The binder covered a surface of an archaeal DUF4177 domain-containing protein where a helix runs beside a strand, with basic residues nearby. It brought two helices and an acidic tail to that surface. Every structure and outcome we will discuss was computed, not measured.

Target: MPRLSKAARGKFRWIGVKADLNFNSRNELINIISEIMGHNGWKLYDIRNLDELCFFILRIKLEDYSNSLESLNSYEKFQTLTSSGKIKLIRQRIF

Starting binder: MSPEERKEAEAIATAFQLLVAYLAERAREAGIPRRITARLMAIGFEIPAKFFDDEEDEEEEEQ

At the outset, the binder's first helix reached target Q79, T82, S83 and R93. Its second helix lay along target Y65 to N73, and its tail met target K6 and K11 to R13. We compare each candidate with its parent, the best design up to that point.

## Candidate 1: T14G/E58D

The T14G/E58D variant was a keeper, predicted to bind far better, and became the parent. In the first helix, glycine gave up threonine's hydrogen bond to target R93, while binder E10 gained a backbone bond to that arginine. In the tail, the shorter acid left target K86 and grazed K6 and R9. Removing threonine may have let the helix settle differently, but neither mutation was tested alone.

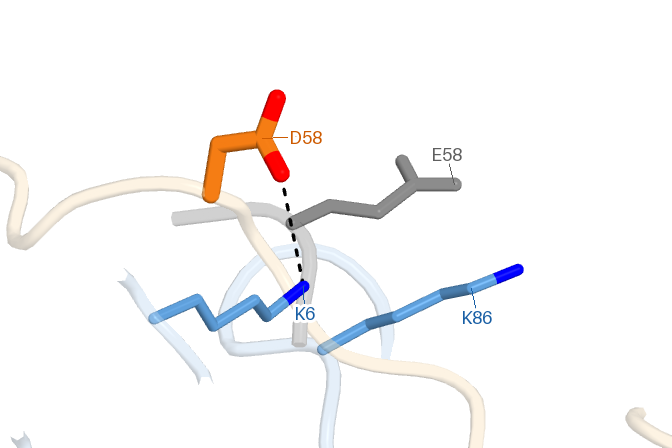
E58D with target K6 and K86; in close-ups, the old side chain is gray, the new one orange and target residues blue. In every panel, a dashed line is a polar contact in that particular model; a bond that most other predictions lack is treated as absent in the text.

## Candidate 2: E29Q/F45H

E29Q/F45H weakened predicted binding. Binder position 29 made no lasting contact either way. In the second helix, histidine added a hydrogen bond to target T80 but lost phenylalanine's packing against L81, and binder R28 let go of target Q79. The new bond perhaps failed to repay those losses.

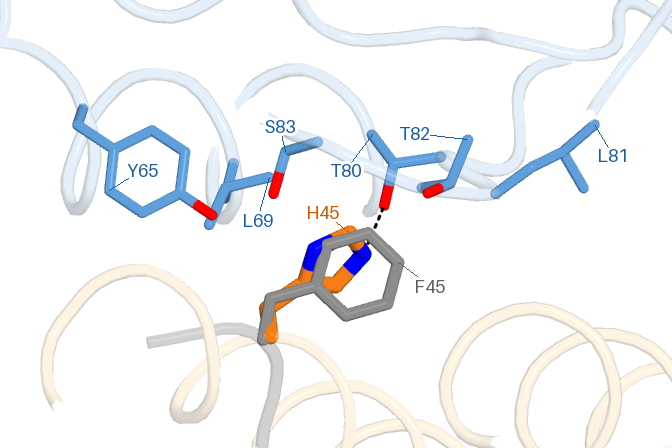
F45H with target Y65, L69 and T80 to S83.

## Candidate 3: M41N/A42T/F45H

Here's the takeaway for M41N/A42T/F45H: modelled binding improved, and all three were carried forward. Methionine had simply leaned on target N73; asparagine also hydrogen-bonded to target Q79 and T80. Threonine added a bond to target N73, and histidine bonded to target T80 and S83 while keeping phenylalanine's packing. These polar groups plausibly suited the strand's hydroxyls and exposed backbone as a set, since histidine had brought no gain in its earlier pairing.

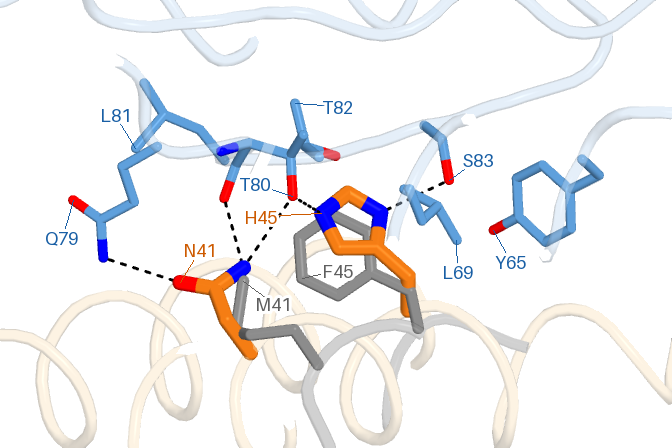
F45H and M41N with target Y65, L69 and Q79 to S83.

## Candidate 4: A49K/E61V

The predicted affinity of A49K/E61V, set against the parent, came out behind. Lysine, late in the second helix, rested on target Y65 as alanine had. In the tail, valine surrendered glutamate's salt bridge with target R59 and its packing on W14. Either mutation could have been responsible.

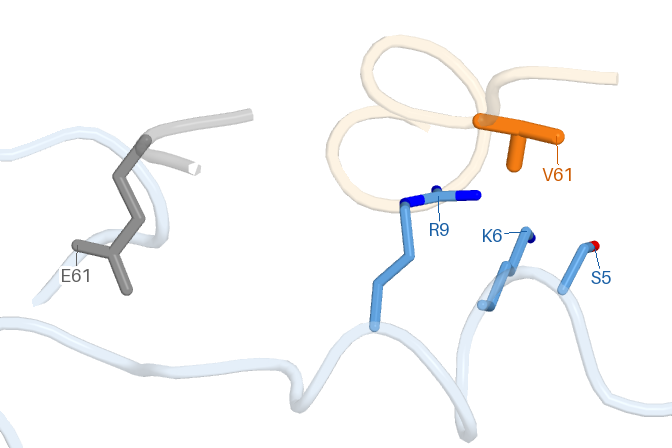
E61V with target S5, K6 and R9, the old binder laid onto the new pose.

## Candidate 5: E60D

The E60D variant offered no predicted gain or loss, so the parent stayed. The tail glutamate had no stable partner, and aspartate kept the charge while only brushing target W14.

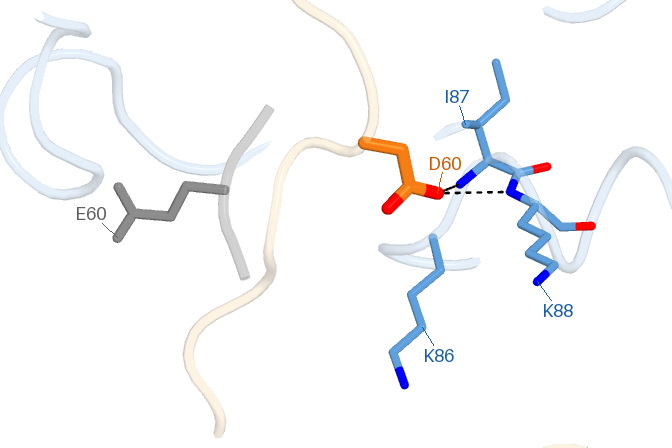
E60D with target K86, I87 and K88, the old binder laid onto the new pose.

## Candidate 6: A38P

A38P sharply weakened computed binding. Proline still sat against target N73, but binder N41 lost its hydrogen bonds to target T80. Proline lacks the backbone hydrogen a helix relies on, so it probably distorted the second helix.

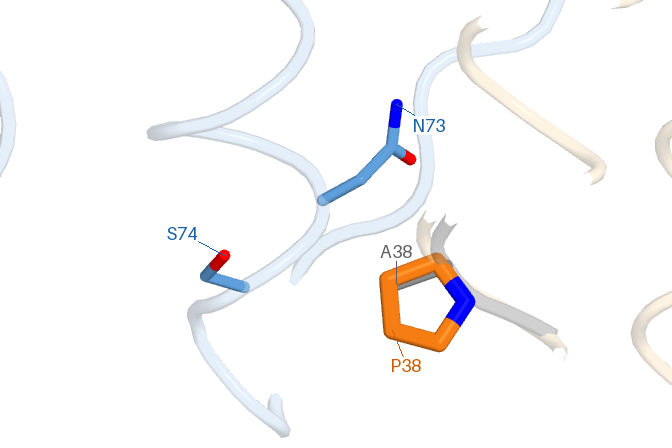
A38P with target N73 and S74.

## Candidate 7: D54G

For D54G, the takeaway was that predicted binding improved, giving us a new parent. Aspartate had only skimmed target K11, and glycine held no contact. The contacts don't explain the gain, though a more flexible tail might.

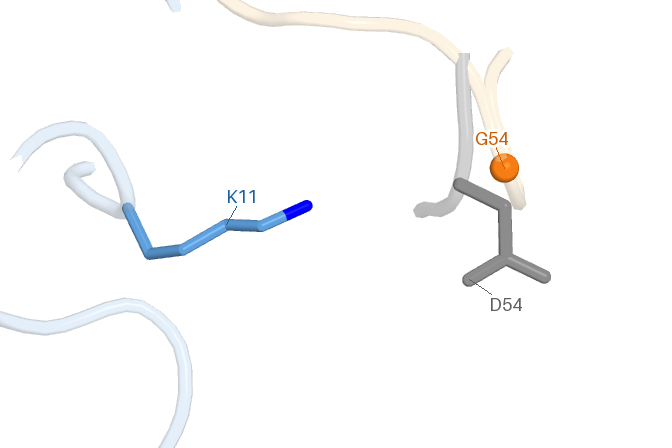
D54G with target K11.

## Candidate 8: E10N

Set against the parent, E10N came out behind in predicted affinity. Asparagine, in the first helix, retained contact with target L89 and the backbone bond to R93, but lost the salt bridge with K86. Binder H45 also slipped off target S83. The negative charge apparently mattered beside that lysine.

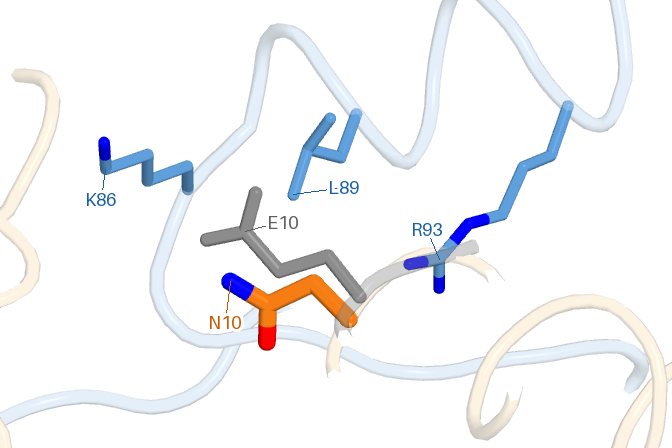
E10N with target K86, L89 and R93.

## Candidate 9: A21L/E59D

The A21L/E59D variant was one to drop, predicted to bind far worse. Binder A21, in the first helix, had nestled against target L81 with its backbone bonded to Q79, and tail residue E59 had lain on target W14. The variant could not be placed reliably, so crowding by leucine remains a guess.

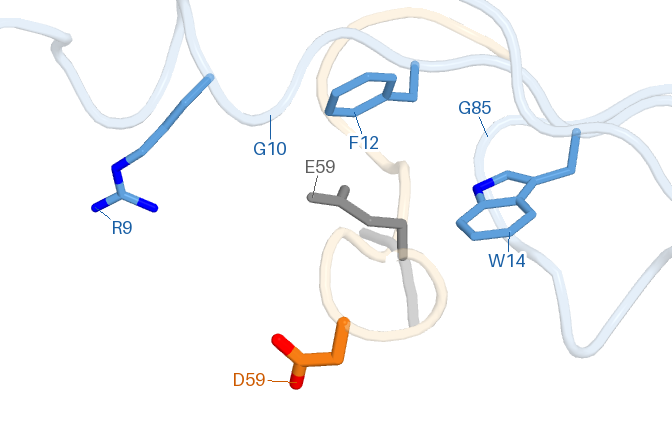
E59D with target R9, F12 and W14, the variant laid onto the earlier design's pose.

## Candidate 10: A24K/E59D

A24K/E59D greatly weakened predicted binding. Where alanine in the first helix had grazed target Q79, lysine hydrogen-bonded to target N73, and binder N41 lost its bond to Q79. Aspartate left target W14. Lysine may have disturbed the polar network, but the shortened tail residue was equally suspect.

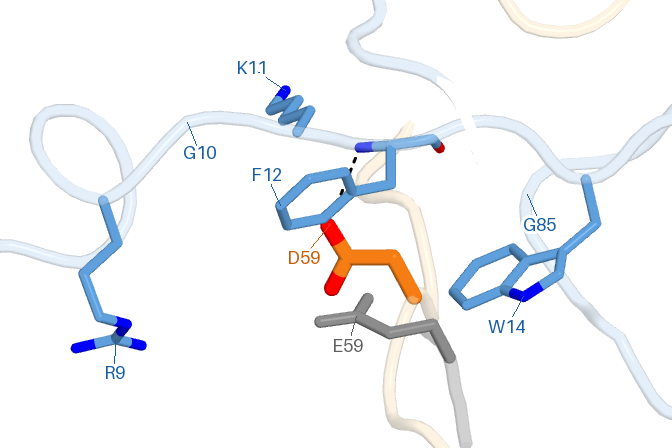
E59D with target K11, F12, W14 and G85.

## Candidate 11: A49V/E61N

The takeaway for A49V/E61N was that computed binding deteriorated badly. Valine stayed on target Y65, and the previously unengaged position 61 met target I87. Binder E10, A21 and N41 all lost contacts. Both larger residues tried at 49 accompanied losses, suggesting limited room, though position 61 changed each time too.

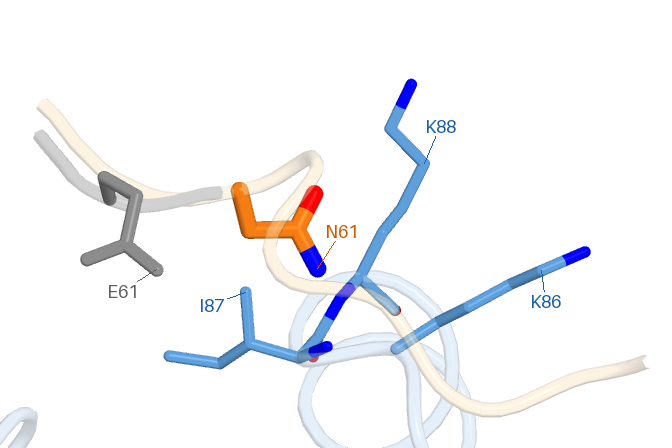
E61N with target K86, I87 and K88, the old binder laid onto the new pose.

## Candidate 12: E25A/E60Q

The modelled affinity of E25A/E60Q came out even with the parent, which we retained. Alanine removed the first helix's salt bridge to target K18, and glutamine lost a faint touch on target W14. Neither acid seemed essential.

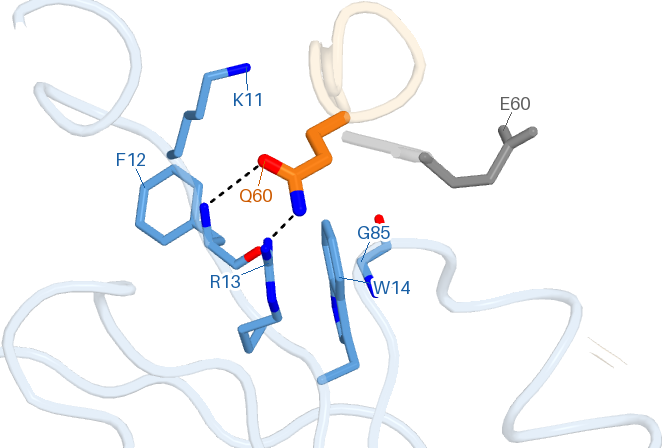
E60Q with target K11 to W14, the old binder laid onto the new pose.

## Candidate 13: R6Q

The R6Q variant was dropped, with far worse predicted binding. Arginine, early in the first helix, had sat near the like charge of target K86, while glutamine found no partner. Relieving repulsion should ordinarily help, so the contacts leave this result unexplained.

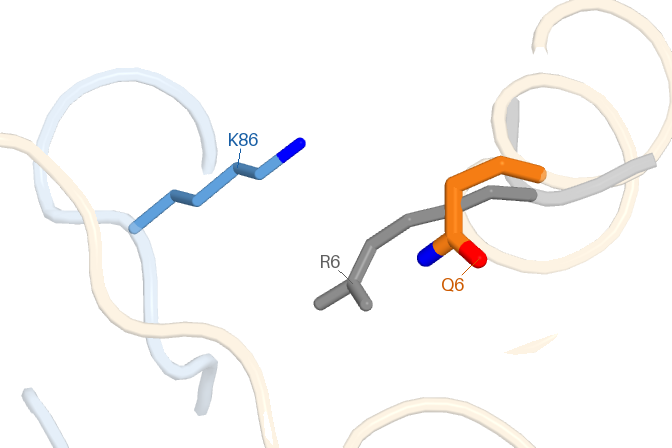
R6Q with target K86.

## Candidate 14: R34K

R34K left predicted binding essentially unchanged and was not adopted. At the start of the second helix, lysine still lay against target E76, trading arginine's bond to that residue's backbone for one to target F78. Either long, positive side chain seemed to serve, even though binder N41 lost a bond to target T80.

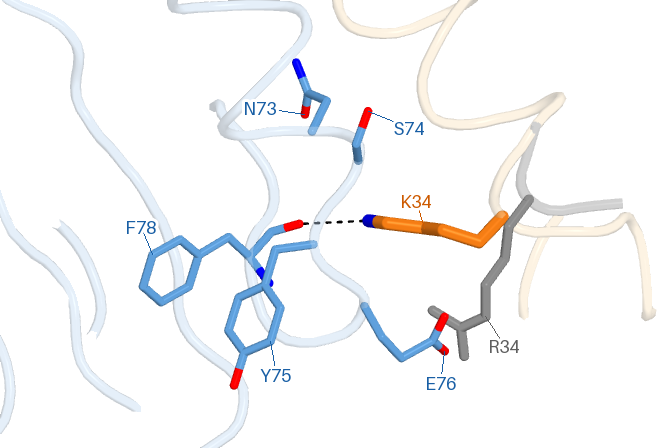
R34K with target N73 to E76 and F78.

## Candidate 15: Q17L/L18V

Here's the takeaway for Q17L/L18V: predicted binding deteriorated severely, and no trustworthy pose emerged. In the parent's first helix, Q17 had hydrogen-bonded to target T82 and S83, and L18 had covered target L81 and T82. Leucine's side chain cannot make those bonds and valine has less reach, so either could have loosened the hold on the strand.

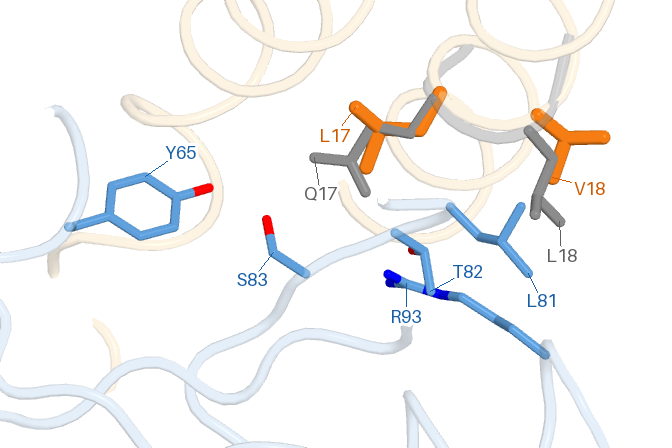
Q17L and L18V with target L81, T82, S83 and R93.

## Candidate 16: A21V/E59K

Against the parent, A21V/E59K came out far behind in computed affinity. Valine kept touching target L81 but lost the backbone bond to Q79, and lysine abandoned target W14. Extra bulk at 21 and a reversed charge near a basic patch were both plausible causes.

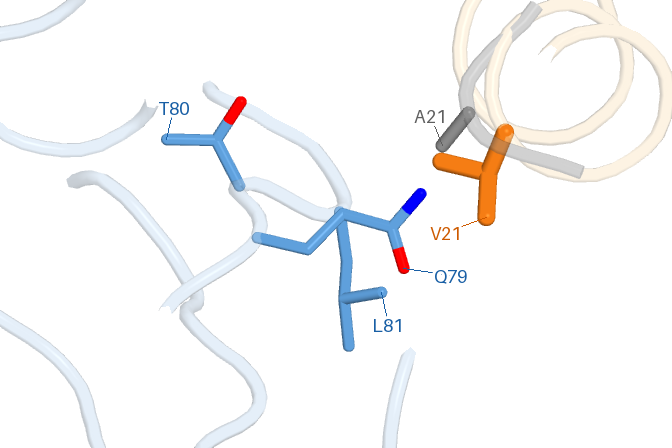
A21V with target Q79, T80 and L81.

## Candidate 17: H45T

The H45T variant was another to drop, expected to bind worse. Threonine preserved contacts with target Y65, L69, T80 and T82, but no longer reached S83. Histidine's longer, polar ring probably spanned this site better.

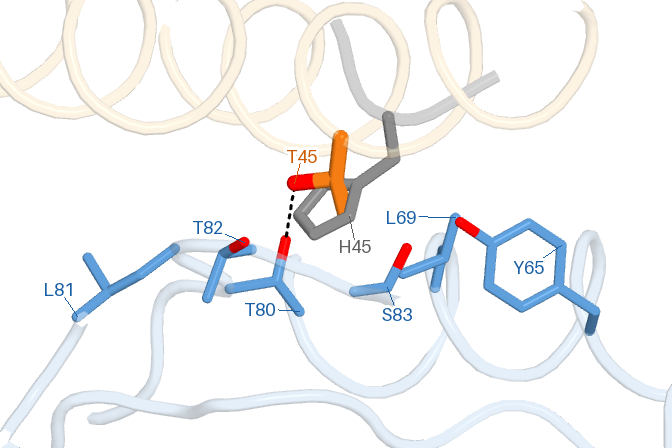
H45T with target Y65, L69 and T80 to S83.

## Candidate 18: E46Y

E46Y weakened modelled binding. In the second helix, tyrosine exchanged glutamate's hydrogen bond to target S66 for packing against target M1, S66 and L69. Binder H45 lost its backbone bond to target Y65, suggesting that the bulky ring nudged the helix aside.

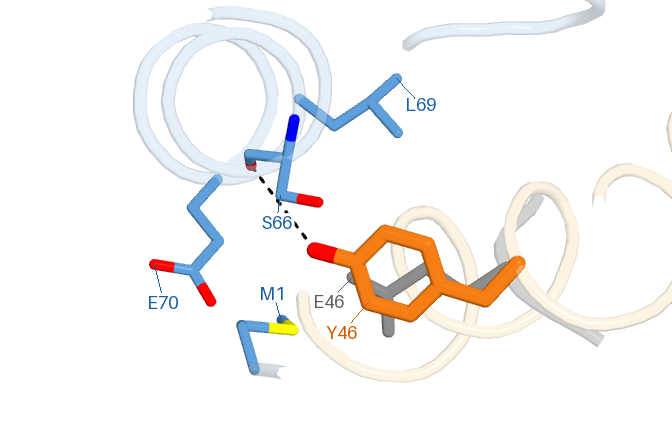
E46Y with target M1, S66, L69 and E70.

## Candidate 19: E61K

For E61K, the takeaway was that predicted binding held steady, and the parent stood. Neither tail residue engaged the target persistently, which may be why even a charge reversal was tolerated.

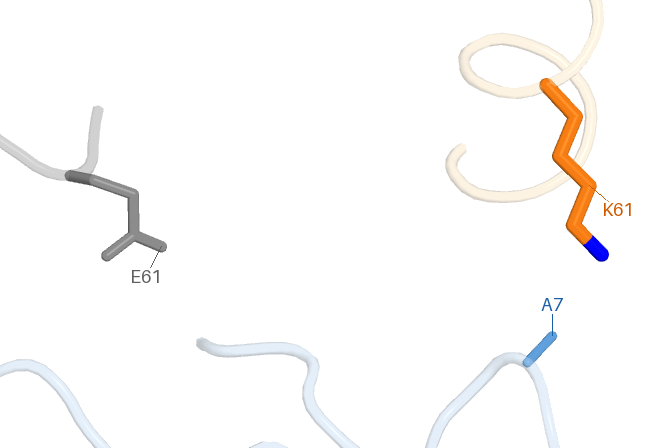
E61K with target A7, the old binder laid onto the new pose.

## What the target asked for

The best design was candidate 7, carrying T14G/M41N/A42T/F45H/D54G/E58D. It was predicted to bind far better than the start, with a confidently modelled interface.

Final binder: MSPEERKEAEAIAGAFQLLVAYLAERAREAGIPRRITARLNTIGHEIPAKFFDGEEDDEEEEQ

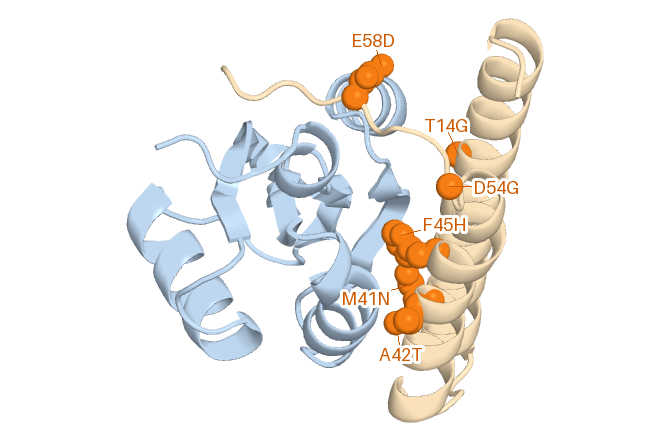
The final complex, with the target pale blue, the binder pale orange and side chains that differ from the start as orange spheres.

The predictions favored hydrogen-bonding side chains facing the target's Q79 to S83 strand and neighboring N73: binder Q17, N41, T42 and H45, with L18 supplying hydrophobic cover. They also favored an acid at binder position 10 for target K86, glutamate at 46 for target S66, and, for unclear reasons, arginine at 6 and glycine at 54. Binder position 34 accepted arginine or lysine, while 25, 60 and 61 appeared forgiving.

On weaker evidence from paired mutations, they favored small residues at binder positions 14, 21, 24 and 49, and glutamate at 59 beside target W14. What they disfavored in single mutations was proline within the second helix, an aromatic ring at 46, a shorter side chain at 45, and removing the charge at 6 or 10.